The target is a protein from Gammaproteobacteria that contains an alkylhydroperoxidase AhpD family core domain. The site of interest spreads across its helices and the loops near both ends of its chain, mixing aromatic and other nonpolar side chains with charged ones.

Target sequence: MTERLSAPHLYRLCPQIPEALTLLGDKGRQTGSIENALAHLVRLRVSQMNHCCYCQRMHAEEARQDGEQQARLDVLPAWREATCFSNRERTALTWAESLTRISDGGVPDAIYEASITEFDASGLLELTAIILEINSWNRVSASFGFQPDL

The binder is an 80-residue minibinder with three helices, and it starts as: MRRREREEEERKIKRRMRKIAETLIEKYGIEIDLSSDLDDYDAKKLLEAIKELMEEDDDNSLFYLYQRFYALVRELKRLR

Predicted structure:
């Protein structure tokens, strides 16, 4: 097993990476249009798609601490089939998956139209900032092999 | 959000911040007084303390705690 840079070592050598991502996450949420519970679901789902075990552990924990039901988290990977997610949640998850897989087929007009209808411009941009941030953290965490303390 | 709901949510956030502070004291030896609720000054001190620990310690759990604590601080700020 090849050891890679640790998170603290990365922070020491290039603090600009975590500082820029943290800034995006903080400033991208200034309008307050996206509730925390929804942000947790989106972050967890994106982290599942990107196979980031470090980020999956963090965002599942945050969701539960904010009152999310474990049973809903258990079926999140199959959210399209599950009936326990609201239209707002399903719309956010659709947007998140489209942006995460953007190289596979872009973002179809129908998805954009549904998303802008549900969230309005301010909410959709805040949701986009959340998705951009988590995708970037997934790339950092997965590429350097960050492990959760289990 | 009603005043009662906001105050209840704030107490939940502060309880979670306290749990992280307890972990930092127990596992990493950080000195902070937890006899009363954590205020903004205490939160700033904790963030700085974790950053200082990361200068000498490559433990990914430190960065995990940093990210979790920072997120709670920002959440609390958005309530106010």
């Amino acid at each position: 097993m090849t050891e890679r840079l640790s998170a603290p070592h990365l922070y020491r050598l290039c603090p600009q990476i975590p500082e820029a991502l943290t800034l995006l996450g903080d400033k991208g949420r200034q309008t307050g249009s996206i509730e925390n519970a929804l942000a947790h679901l989106v972050r967890l789902r994106v982290s599942q798609m990107n196979h980031c075990c470090y980020c999956q552990r963090m965002h599942a924990e945050e969701a539960r601490q904010d009152g999310e039901q474990q049973a809903r988290l258990d079926v999140l990977p199959a959210w399209r089939e599950a009936t326990c997610f609201s239209n707002r949640e399903r719309t956010a998850l659709t947007w998140a998956e489209s942006l995460t897989r953007i190289s596979d087929g872009g973002v179809p007009d129908a998805i954009y139209e549904a998303s802008i209808t549900e969230f309005d411009a301010s909410g959709l941009l805040e949701l986009t900032a959340i998705i951009l941030e988590i995708n970037s953290w997934n790339r950092v965490s997965a590429s350097f092999g960050f492990q959760p303390d289990l | 959000m009603r005043r009662r709901e906001r105050e209840e949510e704030e107490r939940k956030i502060k309880r979670r911040m306290r749990k992280i502070a307890e972990t930092l004291i127990e596992k990493y030896g950080i000195e902070i007084d937890l006899s009363s609720d954590l205020d903004d000054y205490d939160a700033k001190k904790l963030l700085e303390a974790i950053k200082e620990l990361m200068e000498e310690d490559d433990d990914n759990s430190l960065f995990y705690l940093y990210q979790r604590f920072y997120a709670l601080v920002r959440e609390l700020k958005r309530l106010r």

All structures here are modeled, so every effect on binding is a prediction rather than a measurement. Each variant is made from, and compared with, the working design, meaning the best one so far.

What happens with R to M at position 16, Y to M at position 64 and R to I at position 68? Predicted affinity falls sharply, and the starting design stays. In that design, binder R16 and R68 form salt bridges with an acidic target patch of E61, E62 and D66, while binder Y64 hydrogen-bonds to E61. The nonpolar replacements cannot make these bonds, but the variant has no reliable modeled placement, and no single edit can be blamed.

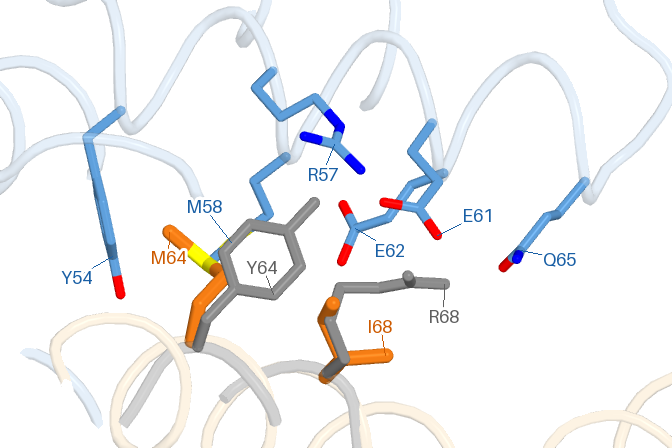
Y to M at position 64 and R to I at position 68 are overlaid on the earlier pose, with old side chains gray, new ones orange and target residues, including Y54, M58, E61 and E62, blue. In every panel, a dashed line is a polar contact in that particular model; the text counts only contacts that most of the models share.

How does the binder respond to R to S at position 2 and Y to W at position 66? It is predicted to bind better, and both edits carry forward. Position 2 has no lasting contact either way. On the third helix, binder Y66 also had none, whereas W66 rests against target Y11 and T22. The larger ring's reach is the likely explanation, though that edit is not tested alone.

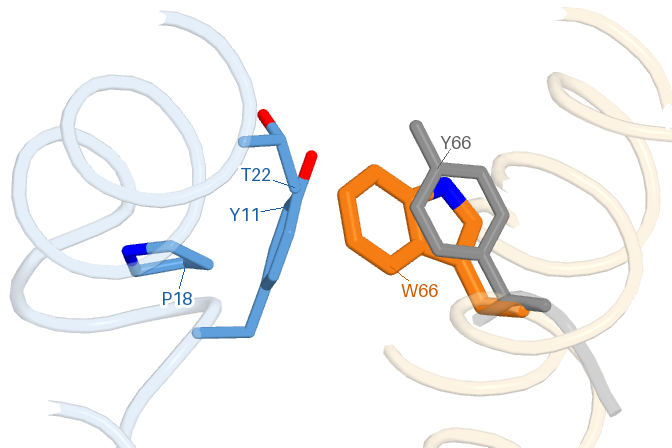
Y to W at position 66 is shown with target Y11, P18 and T22.

What about N to D at position 60 with Y to M at position 64? Predicted affinity rises, and this becomes the working design. Binder D60 keeps the asparagine's hydrogen bond to the backbone of target A7, adds one to the backbone of Q147, and nestles against A7 and F146. A carboxylate is well suited to accepting bonds from backbone NH groups. Binder M64 gives up the bond to target E61 but still lies against Y54 and M58 and now reaches P148. Either edit could supply the gain.

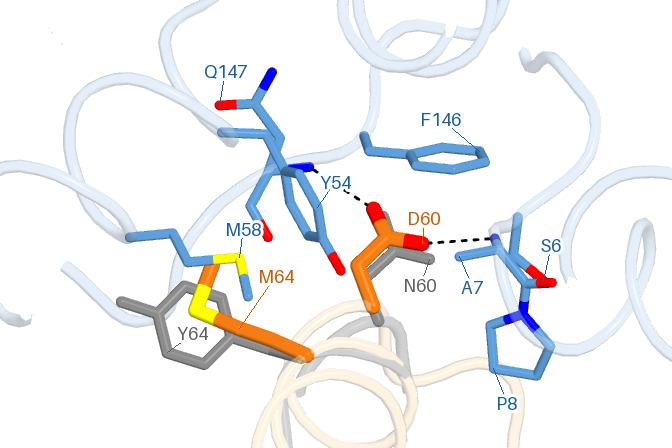
N to D at position 60 and Y to M at position 64 appear with target A7, Y54, M58, F146 and Q147.

What does K to R at position 12 do? Predicted affinity is higher, so the edit stays. The lysine on the binder's first helix only grazed target D66, while arginine presses against it and forms a salt bridge, probably helped by its longer reach and broad charged tip. Nearby, binder E9 gains a hydrogen bond to target N36 as binder E75 loses one.

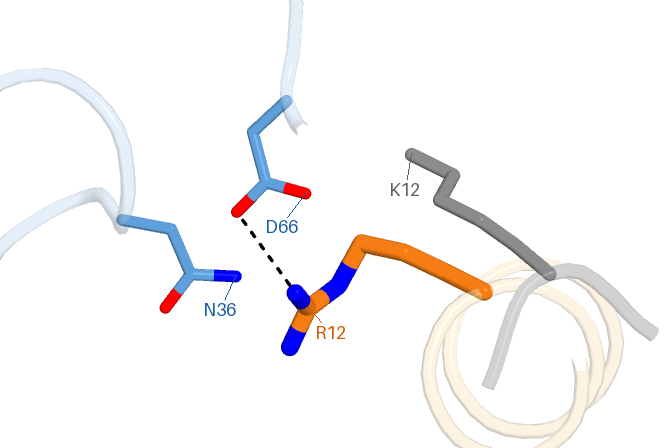
K to R at position 12 is shown with target N36 and D66.

What comes of E to R at position 9, R to M at position 68 and A to R at position 71? The variant is expected to be a stronger binder and becomes the working design. Binder M68 lies against target M58 and E62, without the old salt bridges to E61 and E62. Binder R71 now pairs with E62, despite sitting near the target's positive R43, and binder R9 loses the glutamate's bond to N36. One reading is a useful division of labor, with position 68 doing the packing and 71 supplying the charge.

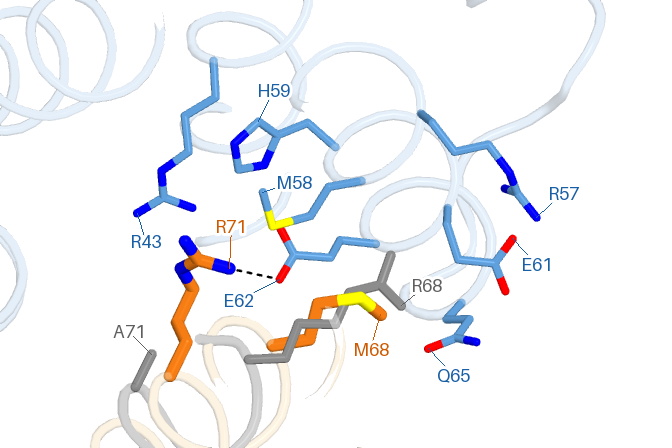
R to M at position 68 and A to R at position 71 appear with target R43, M58, E61 and E62.

How do R to E at position 3, R to H at position 12, R to L at position 16 and K to R at position 19 fare? Predicted affinity rises, and all four are kept. Binder H12 hydrogen-bonds to target D66 and the backbone of Q65. Binder L16 stays against Q65 but gives up the arginine's polar bonds, while binder R9 picks up a salt bridge to D66. Position 19 only skims the target, and position 3 has no lasting contact. The gain may come from this rearrangement around target Q65 and D66.

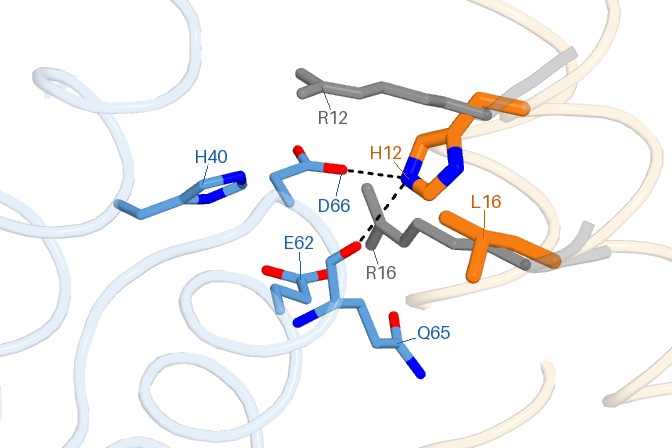
R to L at position 16 and R to H at position 12 are shown with target E62, Q65 and D66.

What is the effect of F to W at position 63? The variant is predicted to bind worse, so phenylalanine stays. Binder F63 sits among target A7, Y11, P18, W137 and F146. Tryptophan loses F146, and binder W66 loses its contact with Y11. Although new contacts form elsewhere, the bigger ring seems to fit this nonpolar pocket less well.

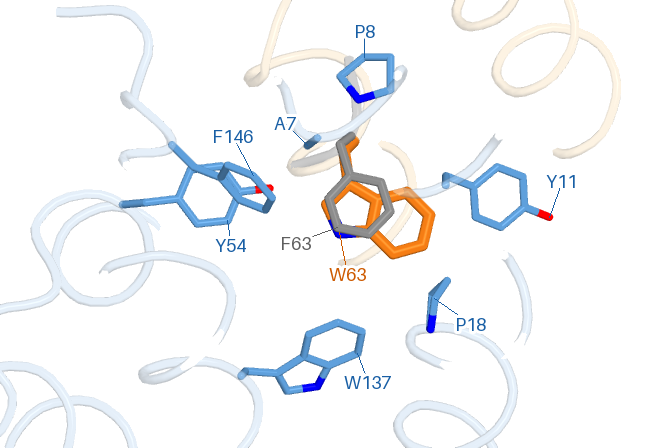
F to W at position 63 appears with target A7, Y11, P18, W137 and F146.

What follows from R to M at position 19, K to Y at position 51, D to E at position 58 and M to V at position 64? Predicted affinity is far lower, and the edits are dropped. In the working design, binder K51 leans on target Y11, binder D58 bonds with target S6 and R12, and binder M64 covers target Y54, M58 and P148. A longer acid or a short, branched valine might spoil those fits, but without a dependable model of the complex this is conjecture.

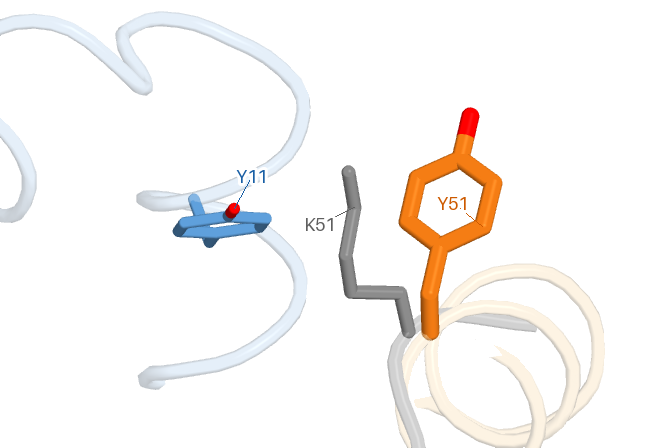
K to Y at position 51 is overlaid on the earlier pose beside target Y11.

And K to F at position 51, Y to K at position 70, R to H at position 74 and E to N at position 75? This is expected to be a much weaker binder and is set aside. The original residues meet target Y11, T22, D26 and N36, respectively. Histidine, shorter and usually neutral, would probably not preserve the salt bridge from binder R74 to D26. The variant's placement is too uncertain to confirm a cause.

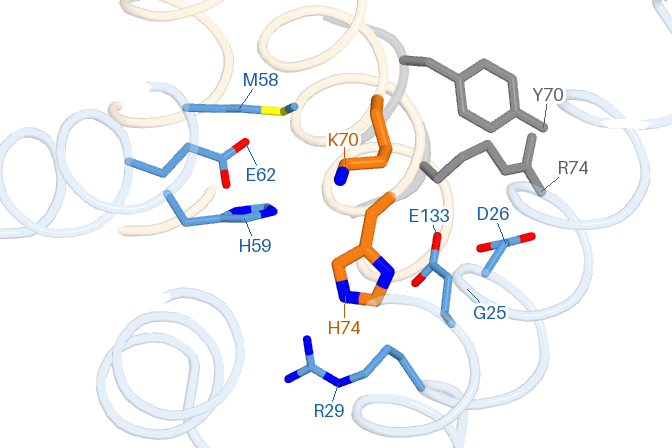
R to H at position 74 and Y to K at position 70 are overlaid on the earlier pose near target D26, R29 and E133.

Does E to K at position 8 make a difference? Predicted affinity is about the same, and the working design stands. Neither side chain makes a lasting target contact from this spot on the first helix, which may be why reversing the charge matters so little.

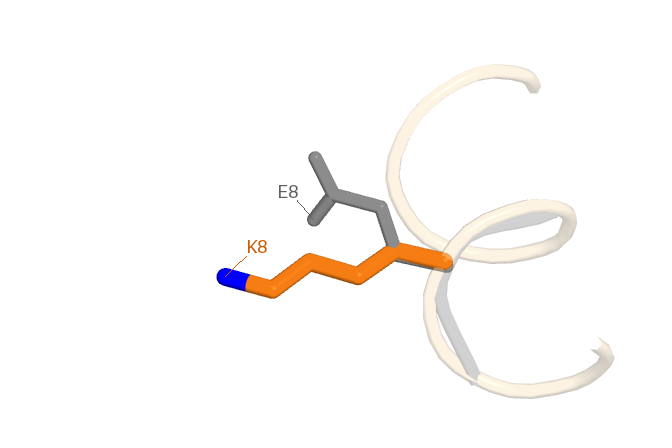
E to K at position 8 is shown with no target residue near enough to draw.

What about I to L at position 32 and E to M at position 55? Predicted affinity holds steady, and neither is adopted. Position 32 lies in a binder loop without a stable target contact. On the second helix, binder M55 rests against target R12 as the glutamate did, suggesting that this contact needs no negative charge.

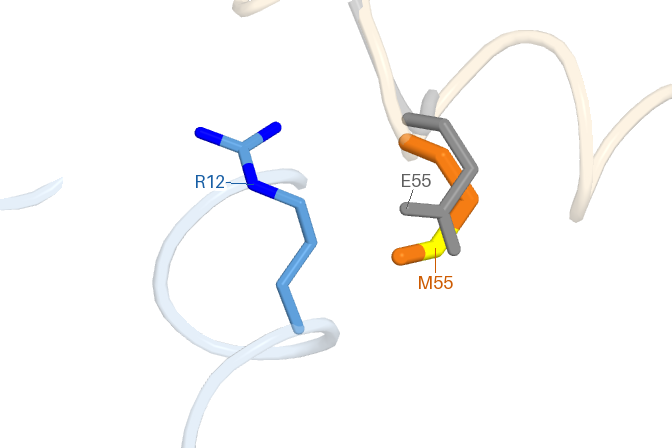
E to M at position 55 appears beside target R12.

What happens with H to Y at position 12, L to Q at position 16, D to Y at position 58 and D to T at position 60? Predicted affinity falls steeply, and the variant is discarded. Binder Y12 loses the histidine's hydrogen bonds to target Q65 and D66, and binder Q16 has no firm contact. Binder Y58 loses the links to target S6 and R12, and binder T60 those to the backbone of A7 and Q147. Even the salt bridge from binder K27 to target D149 goes, so the interface appears to loosen broadly.

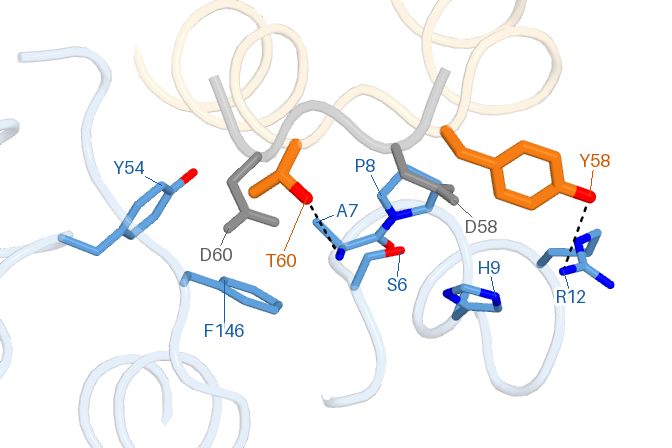
D to T at position 60 and D to Y at position 58 are shown with target S6, A7, P8, R12 and F146.

How do L to Q at position 16, E to Y at position 56, Y to T at position 70 and R to Y at position 74 fare? The variant is predicted to bind about as well, leaving the working design in place. Here binder Q16 hydrogen-bonds to target Q65, T70 still meets target T22, and position 56 still only brushes target R12. Binder Y74 lies across target T22 and D26 without the salt bridge, while binder R19 gains one to E61. The gains and losses may cancel.

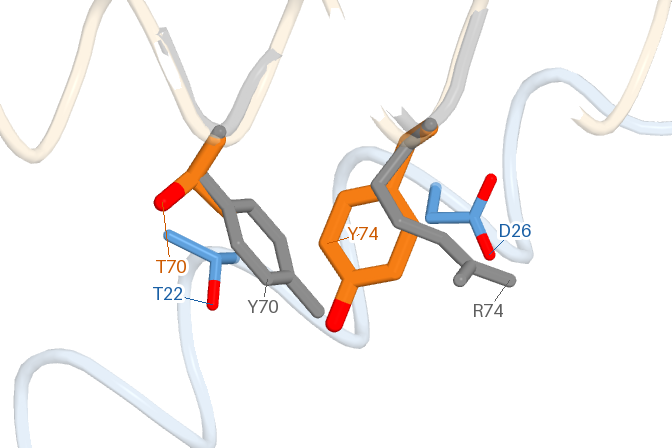
R to Y at position 74 and Y to T at position 70 appear with target T22 and D26.

What comes of H to E at position 12, K to Q at position 27, E to V at position 55 and F to W at position 63? The variant is predicted to bind far worse, and nothing carries forward. No trustworthy bound arrangement emerges, so the reasons are inferred. Binder E12 would put a negative charge beside target D66, Q27 cannot form the salt bridge to target D149, and W63 already lowers predicted affinity on its own.

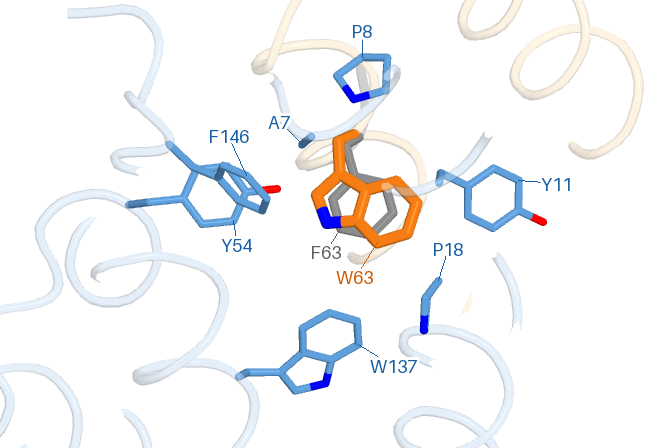
F to W at position 63 is overlaid on the earlier pose among target Y11, P18, W137 and F146.

What do K to R at position 27 and E to M at position 55 do? Predicted affinity is essentially unchanged, and the edits are not kept. Binder R27 preserves the salt bridge to target D149, so either positive side chain seems to serve. Binder M55 again leans on target R12.

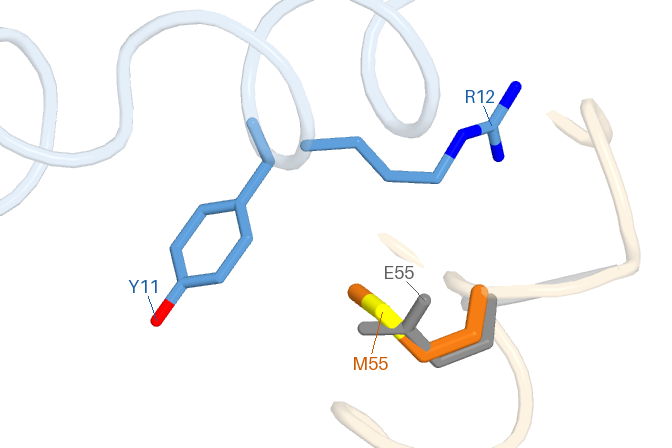
E to M at position 55 is shown with target Y11 and R12.

How about E to D at position 48 alongside E to M at position 55? Predicted affinity stays level, so the working design remains. Position 48 has no persistent target contact with either acid. Binder M55 reaches target Y11 as well as R12, but the added contact brings no evident benefit.

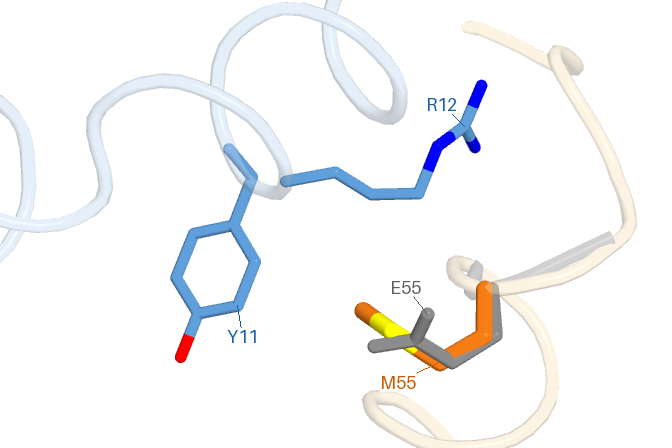
Target Y11 and R12 are drawn beside E to M at position 55.

What is the result of E to D at position 56 and D to A at position 60? Predicted affinity is lower, and both are dropped. Position 56 loses only a glancing contact with target R12. Alanine at 60 cannot make the aspartate's hydrogen bonds to the backbone of target A7 and Q147, and neighboring binder S61 loses its bond to the backbone of D149. That makes position 60 the likelier cause.

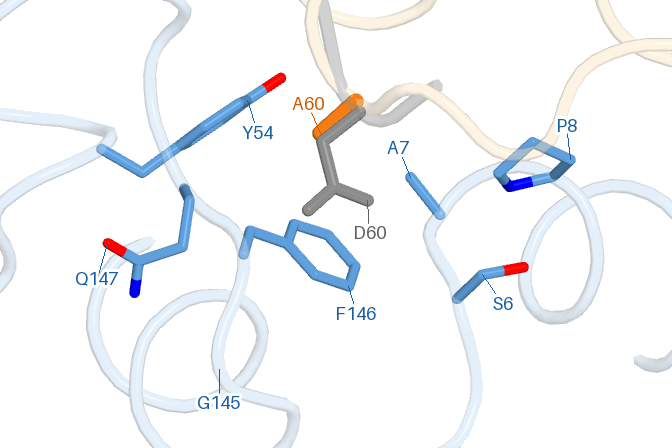
D to A at position 60 appears with target A7, F146 and Q147.

Do E to M at position 55 and E to T at position 56 make a difference? The variant is expected to bind much as before and is not adopted. Binder M55 lies against target Y11 and R12, and T56 only skims that arginine, as the glutamate did. Both positions appear to tolerate losing their charge.

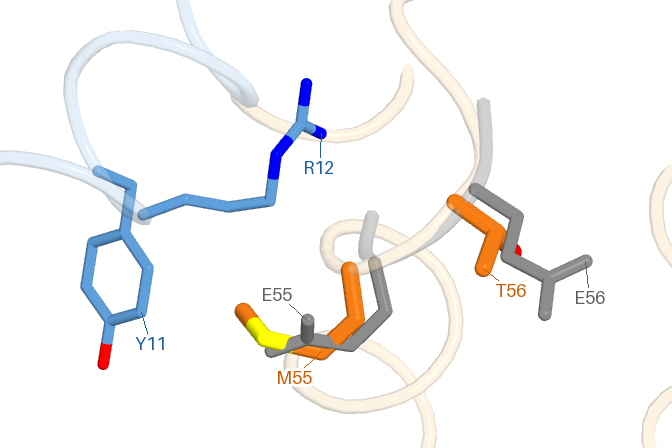
E to M at position 55 and E to T at position 56 are shown with target Y11 and R12.

The best design overall is the working design that emerges from the edits at positions 3, 12, 16 and 19. It differs from the start by carrying S2, E3, R9, H12, L16, R19, D60, M64, W66, M68 and R71. Its predicted affinity is far higher than the starting design's, and its interface is modeled with confidence.

Final sequence: MSEREREERERHIKRLMRRIAETLIEKYGIEIDLSSDLDDYDAKKLLEAIKELMEEDDDDSLFMLWQMFYRLVRELKRLR

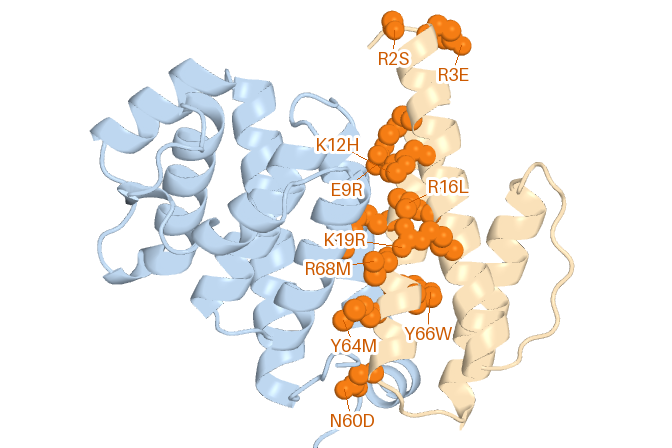
The whole final complex shows the target in pale blue and the binder in pale orange, with side chains that differ from the start as orange spheres.

The predictions favor an interface carried by the binder's third helix, with nonpolar side chains at its center. Phenylalanine at 63 fits among target A7, Y11, P18, W137 and F146, tryptophan at 66 reaches target Y11 and T22, and methionines at 64 and 68 lie against target M58. Beside this core, they favor aspartate at 60 for the target's backbone at A7 and Q147, and aspartate at 58 for target S6 and R12.

Around the edges, the models favor positive side chains or hydrogen-bond donors facing the target's acids: binder R9 and H12 at D66, R71 at E62, and lysine or arginine at position 27 for D149. Binder R74 and R78 pair with target D26, though a variant with tyrosine at 74 does about as well. Most of these preferences come from grouped edits, so individual contributions remain uncertain.

Edits at binder positions 8, 32, 48, 55 and 56 offer little predicted gain. The predictions argue against enlarging F63 to tryptophan and, less directly, against replacing the aspartates at 58 and 60 or placing an acid at position 12, opposite the target's D66.